# Fitting a helical minibinder to a FkbM methyltransferase domain protein

The starting design is a helical minibinder that rests its first and fifth helices against the strands and adjoining loops of its target, a methyltransferase FkbM domain-containing protein from Pseudomonadota. All structures and binding changes described here are computed, and none has been observed experimentally.

Target sequence: MSEYKELLVFSRPDFVTELLAVRSQEQGSLNVTLKIDAEGFEKQIFLSGFEELADALGDLFKAETVIISREINSGKEFGSVKIQCWADECYSEYFCDLAKQ

Starting design: SRQRVMAVINMGLYSIERYARDHGDEEAEAVLERFEGLADRIEADFDEEEWEELLEVFRRFLRNKLGLDIEESDFNNAGAVMSRVVDKLAQQ

Co-folded model of the target and the binder:
Amino acid sequence: MSEYKELLVFSRPDFVTELLAVRSQEQGSLNVTLKIDAEGFEKQIFLSGFEELADALGDLFKAETVIISREINSGKEFGSVKIQCWADECYSEYFCDLAKQ
Amino acid sequence: SRQRVMAVINMGLYSIERYARDHGDEEAEAVLERFEGLADRIEADFDEEEWEELLEVFRRFLRNKLGLDIEESDFNNAGAVMSRVVDKLAQQ
Repeated sequence: MSEYKELLVFSRPDFVTELLAVRSQEQGSLNVTLKIDAEGFEKQIFLSGFEELADALGDLFKAETVIISREINSGKEFGSVKIQCWADECYSEYFCDLAKQ
Repeated sequence: SRQRVMAVINMGLYSIERYARDHGDEEAEAVLERFEGLADRIEADFDEEEWEELLEVFRRFLRNKLGLDIEESDFNNAGAVMSRVVDKLAQQ
């Protein structure tokens, strides 16, 4: 059984207050800073190394529940950070290389 | 739709595993094993009877472990159900 270390979970009424996407010119990768208001407390996470950032940005902003976790075994084909989004009847998942809090 | 099926499957995989791990609950571990087996078969070749069984396994888990009474039709809005599930998991 794969183990996951949960980094950030938010769901309504929590909401995104800031989503900043910046392109790294040296690496060509896109980096995201995500800030969430959770009942008056700010949660923040920095994510980098996305393959499908455009779709992920839309889902991060509109999702009712988001789970961001790091897989213990980082040797998988995709990045070691998983982002899961639930919105309405839809589910999506994305991967990136790095997450920092 | 397939997206809805995947939404419910991944909701169950996350919530049952987290609950079993957080509580060391052997019954929840057995539920997870059964749920995983059904999910694998459904993803490989969708079968309505297996889908209905997966929903019932999950609904029973939600009721017995999280105190949530979720109707089968409520899963048409998987996002709303997932928010309630996360909320209950956090209360544990």

On helix 1, binder Gln3, Arg4 and Asn10 lie against target Cys90, Glu89 and Tyr91, respectively, and binder Ala7 makes a backbone hydrogen bond to target Trp86. Farther along, binder Tyr14 and Arg18 converge on target Glu6.

On helix 5, binder Ala78 and Gly79 hydrogen-bond with target Asp88, backbone to backbone. Binder Met82 covers target Thr65 and Trp86, binder Ser83 hydrogen-bonds to that threonine, and binder Val86 meets target Val9.

## 1. Valine 86 to isoleucine

With isoleucine replacing binder valine 86, predicted binding is about the same as for the starting design. The longer side chain trades target Val9 for Ser11 and Thr65, while binder Arg18 loses its salt bridge to target Glu6. The extra carbon brings no evident net benefit, so valine stays.

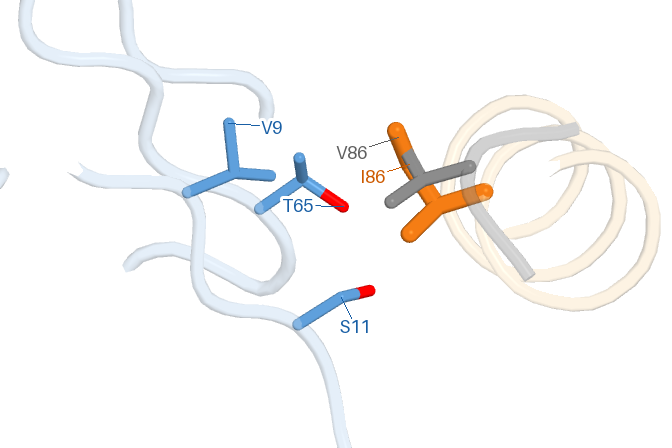
Binder valine 86 to isoleucine beside target Val9, Ser11 and Thr65, with the old side chain gray, the new one orange and target residues blue. The close-ups each come from a single predicted structure, whose polar contacts are dashed; a bond that most other predictions lack is treated as absent in the text.

## 2. Arginine 4 to phenylalanine

Changing binder arginine 4 to phenylalanine greatly weakens predicted affinity. Arginine lies against target Glu89, whereas the ring finds no stable partner and the binder docks differently. A flexible, positive side chain probably suits this acidic loop better than an aromatic one, and Arg4 is retained.

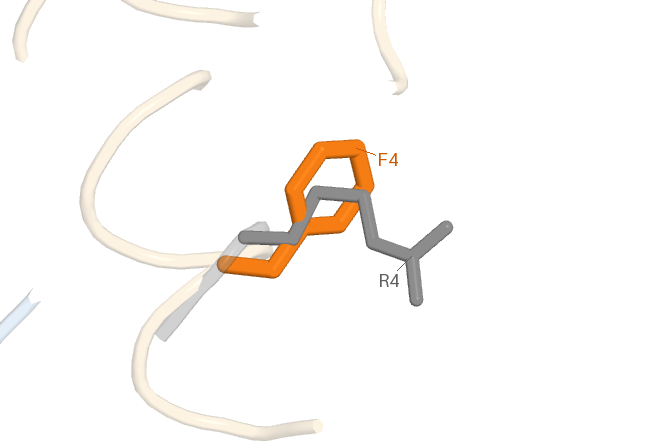
Binder arginine 4 to phenylalanine, with the old binder superimposed on the new pose and no target residue near enough to draw.

## 3. Methionine 82 to tryptophan

If binder methionine 82 becomes tryptophan, binding is expected to fall sharply. Methionine fits against target Thr65 and Trp86, but the variant cannot be placed reliably on the target. A rigid indole is plausibly too bulky for a space that a flexible chain can fill. Methionine remains.

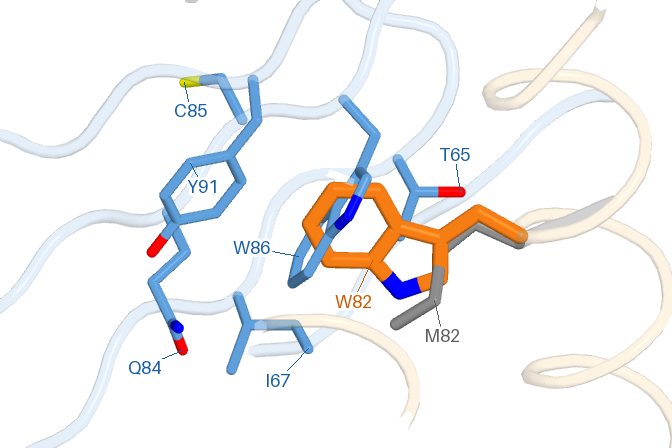
Binder methionine 82 to tryptophan, overlaid on the earlier pose among target Thr65, Ile67, Gln84, Cys85, Trp86 and Tyr91.

## 4. Tyrosine 14 to phenylalanine

The variant with binder tyrosine 14 changed to phenylalanine shows essentially unchanged predicted binding. Removing the hydroxyl ends the hydrogen bond to target Glu6, but the ring still contacts Glu6 and Ile67. Elsewhere, binder Asn10 gains a hydrogen bond to target Tyr91, and binder Glu36 reaches target Met1. The hydroxyl seems dispensable or compensated for, though the working design keeps tyrosine.

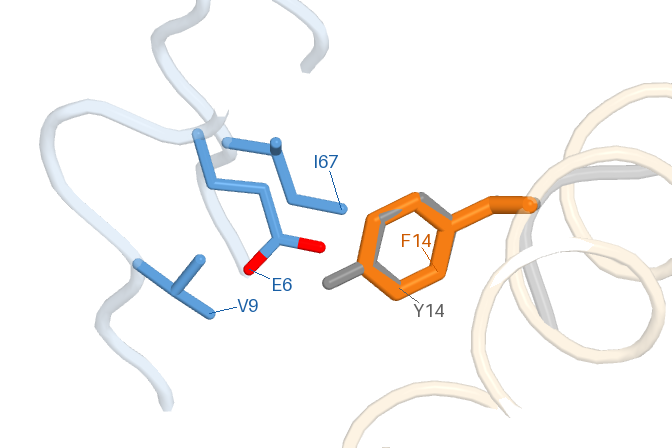
Binder tyrosine 14 to phenylalanine, with target Glu6, Val9 and Ile67.

## 5. Methionine 11 to serine and leucine 32 to isoleucine

With binder methionine 11 changed to serine and leucine 32 to isoleucine, predicted binding is far weaker than for the working design. Met11 only grazes target Trp86 and Leu32 has no lasting target contact, yet the candidate has no dependable docking arrangement. Lost hydrophobic bulk or altered packing within the binder could be responsible, but the effects cannot be separated. Neither substitution is kept.

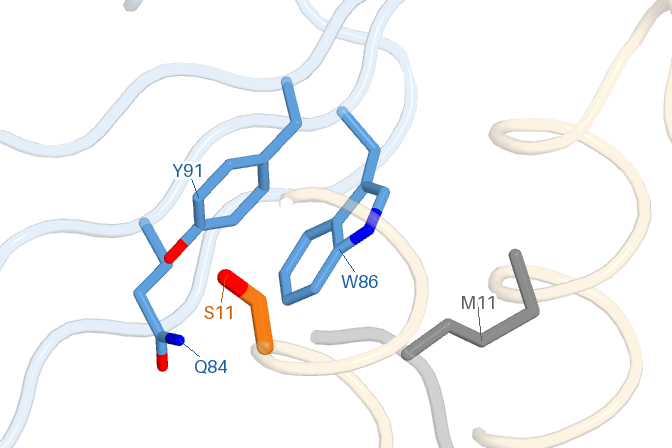
Binder methionine 11 to serine, overlaid on the earlier pose near target Gln84, Trp86 and Tyr91.

## 6. Asparagine 10 to proline and alanine 78 to proline

Changing binder asparagine 10 and alanine 78 both to proline improves predicted affinity. Pro10 keeps the contact with target Tyr91 and adds Trp86. Pro78 rests on target Glu89, replacing alanine's backbone hydrogen bond to Asp88. Binder Met11 also settles against target Trp86, and binder Ser83 gains a hydrogen bond to target Ser11.

Proline often disrupts helices, but its nonpolar ring can sit well against aromatic faces, which may help at position 10. Neither substitution can be credited alone, and both enter the working design.

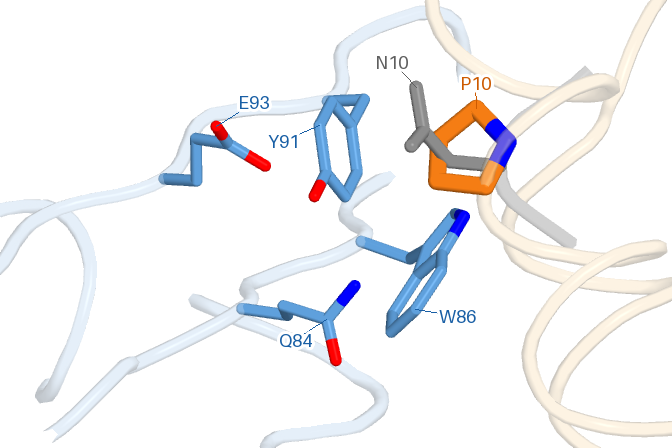
Binder asparagine 10 to proline, with target Gln84, Trp86, Tyr91 and Glu93.

## 7. Leucine 32 to tyrosine

If binder leucine 32 becomes tyrosine, predicted binding stays flat. Unlike leucine, tyrosine reaches target Met1, and binder Glu17 gains a hydrogen bond to the backbone of target Ser2. Chain ends are often mobile, which may explain why these contacts add so little. Leucine stays.

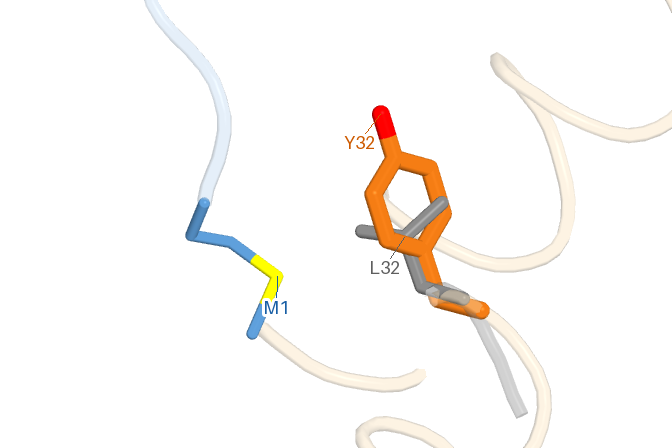
Binder leucine 32 to tyrosine, with target Met1.

## 8. Glutamine 3 to glutamate and tyrosine 14 to asparagine

The candidate combining binder glutamine 3 to glutamate with tyrosine 14 to asparagine shows poorer predicted binding. Position 3 remains peripheral, though it now puts a negative charge near target Glu89. Asn14 only brushes target Glu6, Ile67 and Gln84, giving up tyrosine's hydrogen bond and packing. Binder Arg21 gains a salt bridge to target Glu3, but binder Ser83 and Val86 both lose target Ser11, with the valine shifting to Val9.

Since phenylalanine is tolerated at position 14, loss of the ring is a reasonable suspect, although charge repulsion could contribute. Both substitutions are dropped.

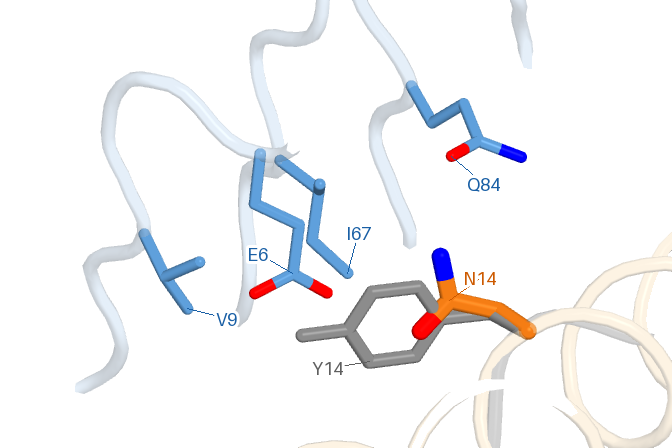
Binder tyrosine 14 to asparagine, with target Glu6, Val9, Ile67 and Gln84.

## 9. Methionine 6 to lysine

With lysine in place of binder methionine 6, predicted binding roughly matches the working design. Either side chain merely skims target Tyr91. Binder Pro10, Arg18 and Ser83 lose their respective links to target Trp86, Glu6 and Ser11, without an apparent cost. Methionine is retained.

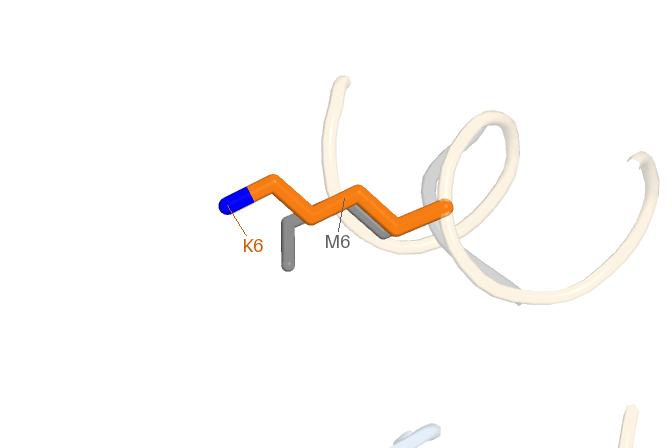
Binder methionine 6 to lysine, with no target residue close enough to draw.

## 10. Arginine 59 to methionine

Changing binder arginine 59 to methionine leaves predicted affinity much as it is, and the substitution is not adopted. Neither residue engages the target from this position on helix 3. The salt bridge from binder Arg18 to target Glu6 again disappears, suggesting that it is easily broken.

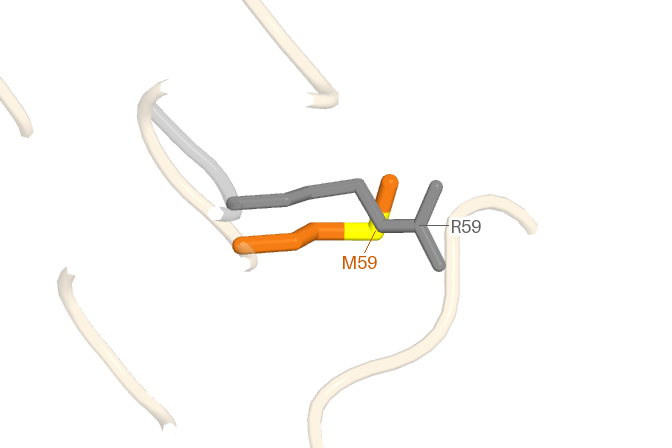
Binder arginine 59 to methionine, with no target residue in range.

## 11. Arginine 18 to lysine

If binder arginine 18 becomes lysine, binding is predicted to go up. Both residues form a salt bridge with target Glu6, so the contacts alone do not explain the gain. Lysine's shorter reach and more compact charge may suit the spacing better. Lys18 joins the working design.

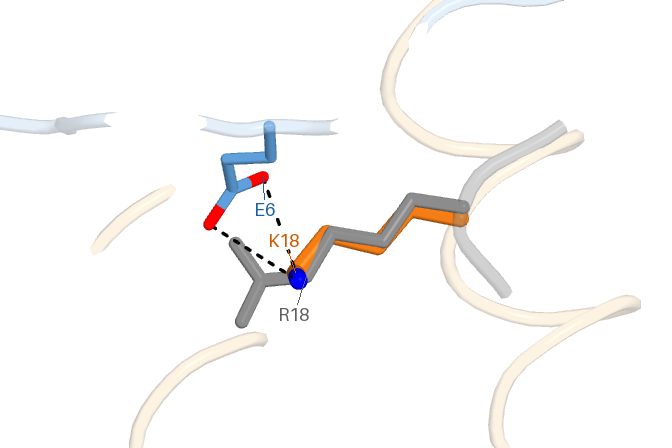
Binder arginine 18 to lysine, with target Glu6.

## 12. Asparagine 76 to glycine

The variant with binder asparagine 76 changed to glycine shows no appreciable change in predicted binding. This helix 4 position makes only glancing contact with target Glu89, with or without a side chain. Asparagine apparently contributes little, but it stays.

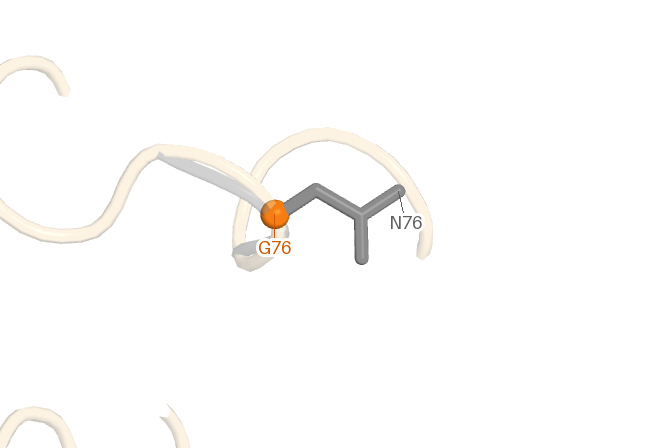
Binder asparagine 76 to glycine, with no target residue near enough to show.

## 13. Asparagine 76 to glycine and methionine 82 to leucine

With binder asparagine 76 changed to glycine and methionine 82 to leucine, predicted binding is weaker than for the working design. Glycine is neutral by itself and still just skirts target Glu89, which points to the leucine.

Leu82 preserves contact with target Thr65 and Trp86, but its neighbors shift. Binder Gly79 loses its backbone hydrogen bond to target Asp88, binder Ser83 loses its bonds to target Ser11 and Thr65, and binder Val86 picks up target Val9. Together with the tryptophan result, this suggests that helix 5 seats best with a slender, unbranched chain here. Neither substitution is carried forward.

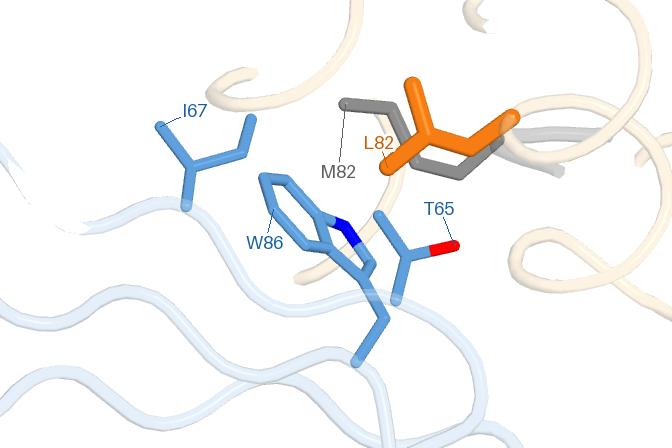
Binder methionine 82 to leucine, with target Thr65, Ile67 and Trp86.

## 14. Serine 83 to valine

Changing binder serine 83 to valine strengthens predicted affinity. Serine's hydrogen bonds to target Ser11 and Thr65 give way to packing against Arg12 and Glu64. Although charged at their tips, those residues have aliphatic stems that valine can cover, and this may be worth more than hydrogen bonds that compete with water. The working design takes Val83.

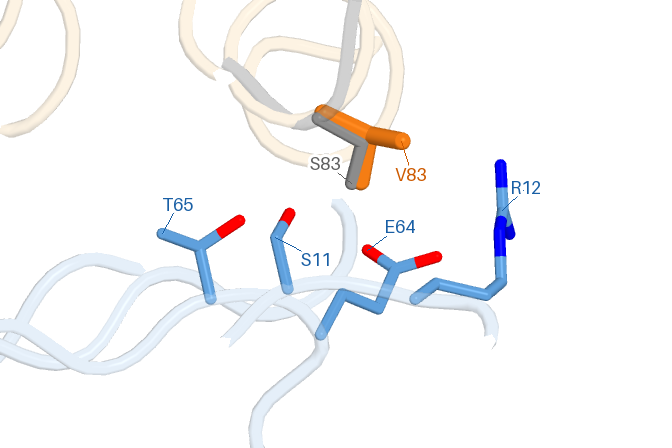
Binder serine 83 to valine, with target Ser11, Arg12, Glu64 and Thr65.

## 15. Asparagine 76 to tyrosine

If binder asparagine 76 becomes tyrosine, binding is expected to hold steady. The large ring makes the same marginal contact with target Glu89 as asparagine and glycine, so size seems to matter little here. Asparagine is kept.

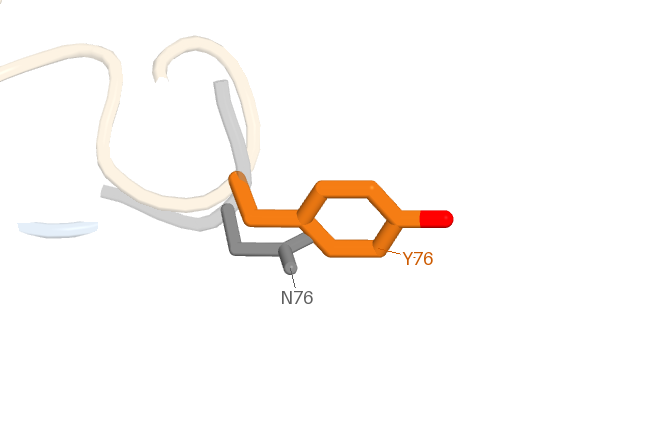
Binder asparagine 76 to tyrosine, with no target residue within drawing distance.

## 16. Glutamine 3 to isoleucine and valine 83 to glutamine

The candidate pairing binder glutamine 3 to isoleucine with valine 83 to glutamine shows reduced predicted binding. Ile3 sits more firmly against target Glu89 than glutamine does. Gln83, however, surrenders valine's packing on target Arg12 and Glu64 and only lightly touches Ser11, Arg12 and Thr65. That loss fits a preference for a compact nonpolar residue at 83, although the pair does not isolate it. Both substitutions are set aside.

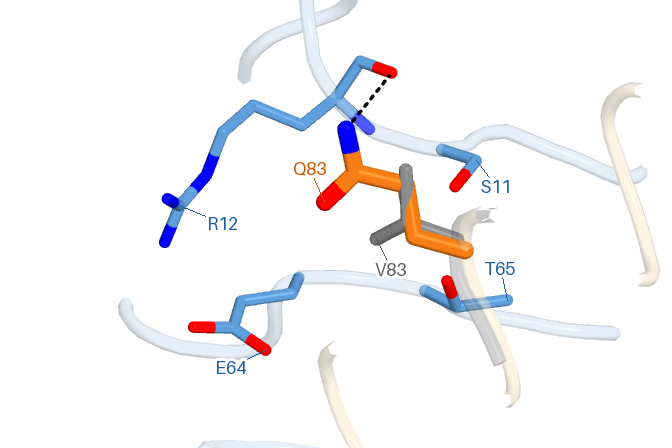
Binder valine 83 to glutamine, with target Ser11, Arg12, Glu64 and Thr65.

## The resulting design and what the target wants

The best design overall is candidate 14, carrying Pro10, Lys18, Pro78 and Val83. Its interface is modelled with confidence, and its predicted binding is far better than that of the starting design.

Final design: SRQRVMAVIPMGLYSIEKYARDHGDEEAEAVLERFEGLADRIEADFDEEEWEELLEVFRRFLRNKLGLDIEESDFNNPGAVMVRVVDKLAQQ

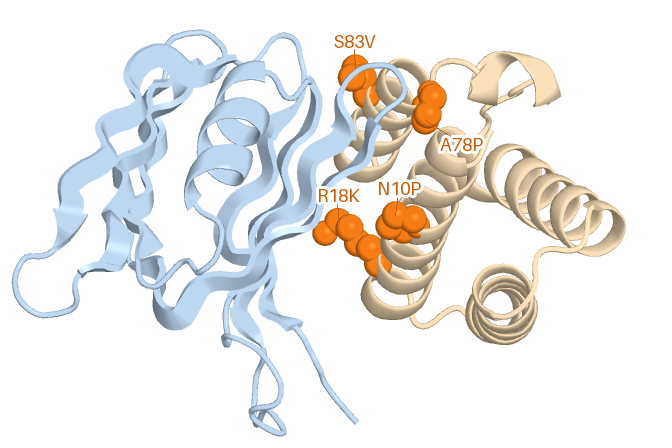
The whole final complex, with the target pale blue, the binder pale orange and side chains that differ from the start as orange spheres.

On helix 1, the predictions favor nonpolar cover for target Trp86 from binder Pro10 and Met11, with the proline also meeting target Tyr91 and binder Ala7 supplying a backbone hydrogen bond. They favor an aromatic ring at binder position 14 against target Ile67, and lysine over arginine at 18 to pair with target Glu6.

On helix 5, they favor binder Pro78, tested only together with Pro10, against target Glu89, and the Gly79 backbone bonded to target Asp88. Binder position 82 does best with methionine over target Thr65 and Trp86, and 83 with valine against target Arg12 and Glu64. Valine suffices at binder position 86, beside target Ser11.

The predictions argue against phenylalanine in place of binder Arg4 and against bulky or branched replacements for Met82. More tentatively, because these come from paired substitutions, they disfavor small polar residues at 11 and 14 and glutamine at 83. The single substitutions tried at binder positions 6, 32, 59 and 76 make little predicted difference, so the favored route is a closer fit where helices 1 and 5 already meet the target.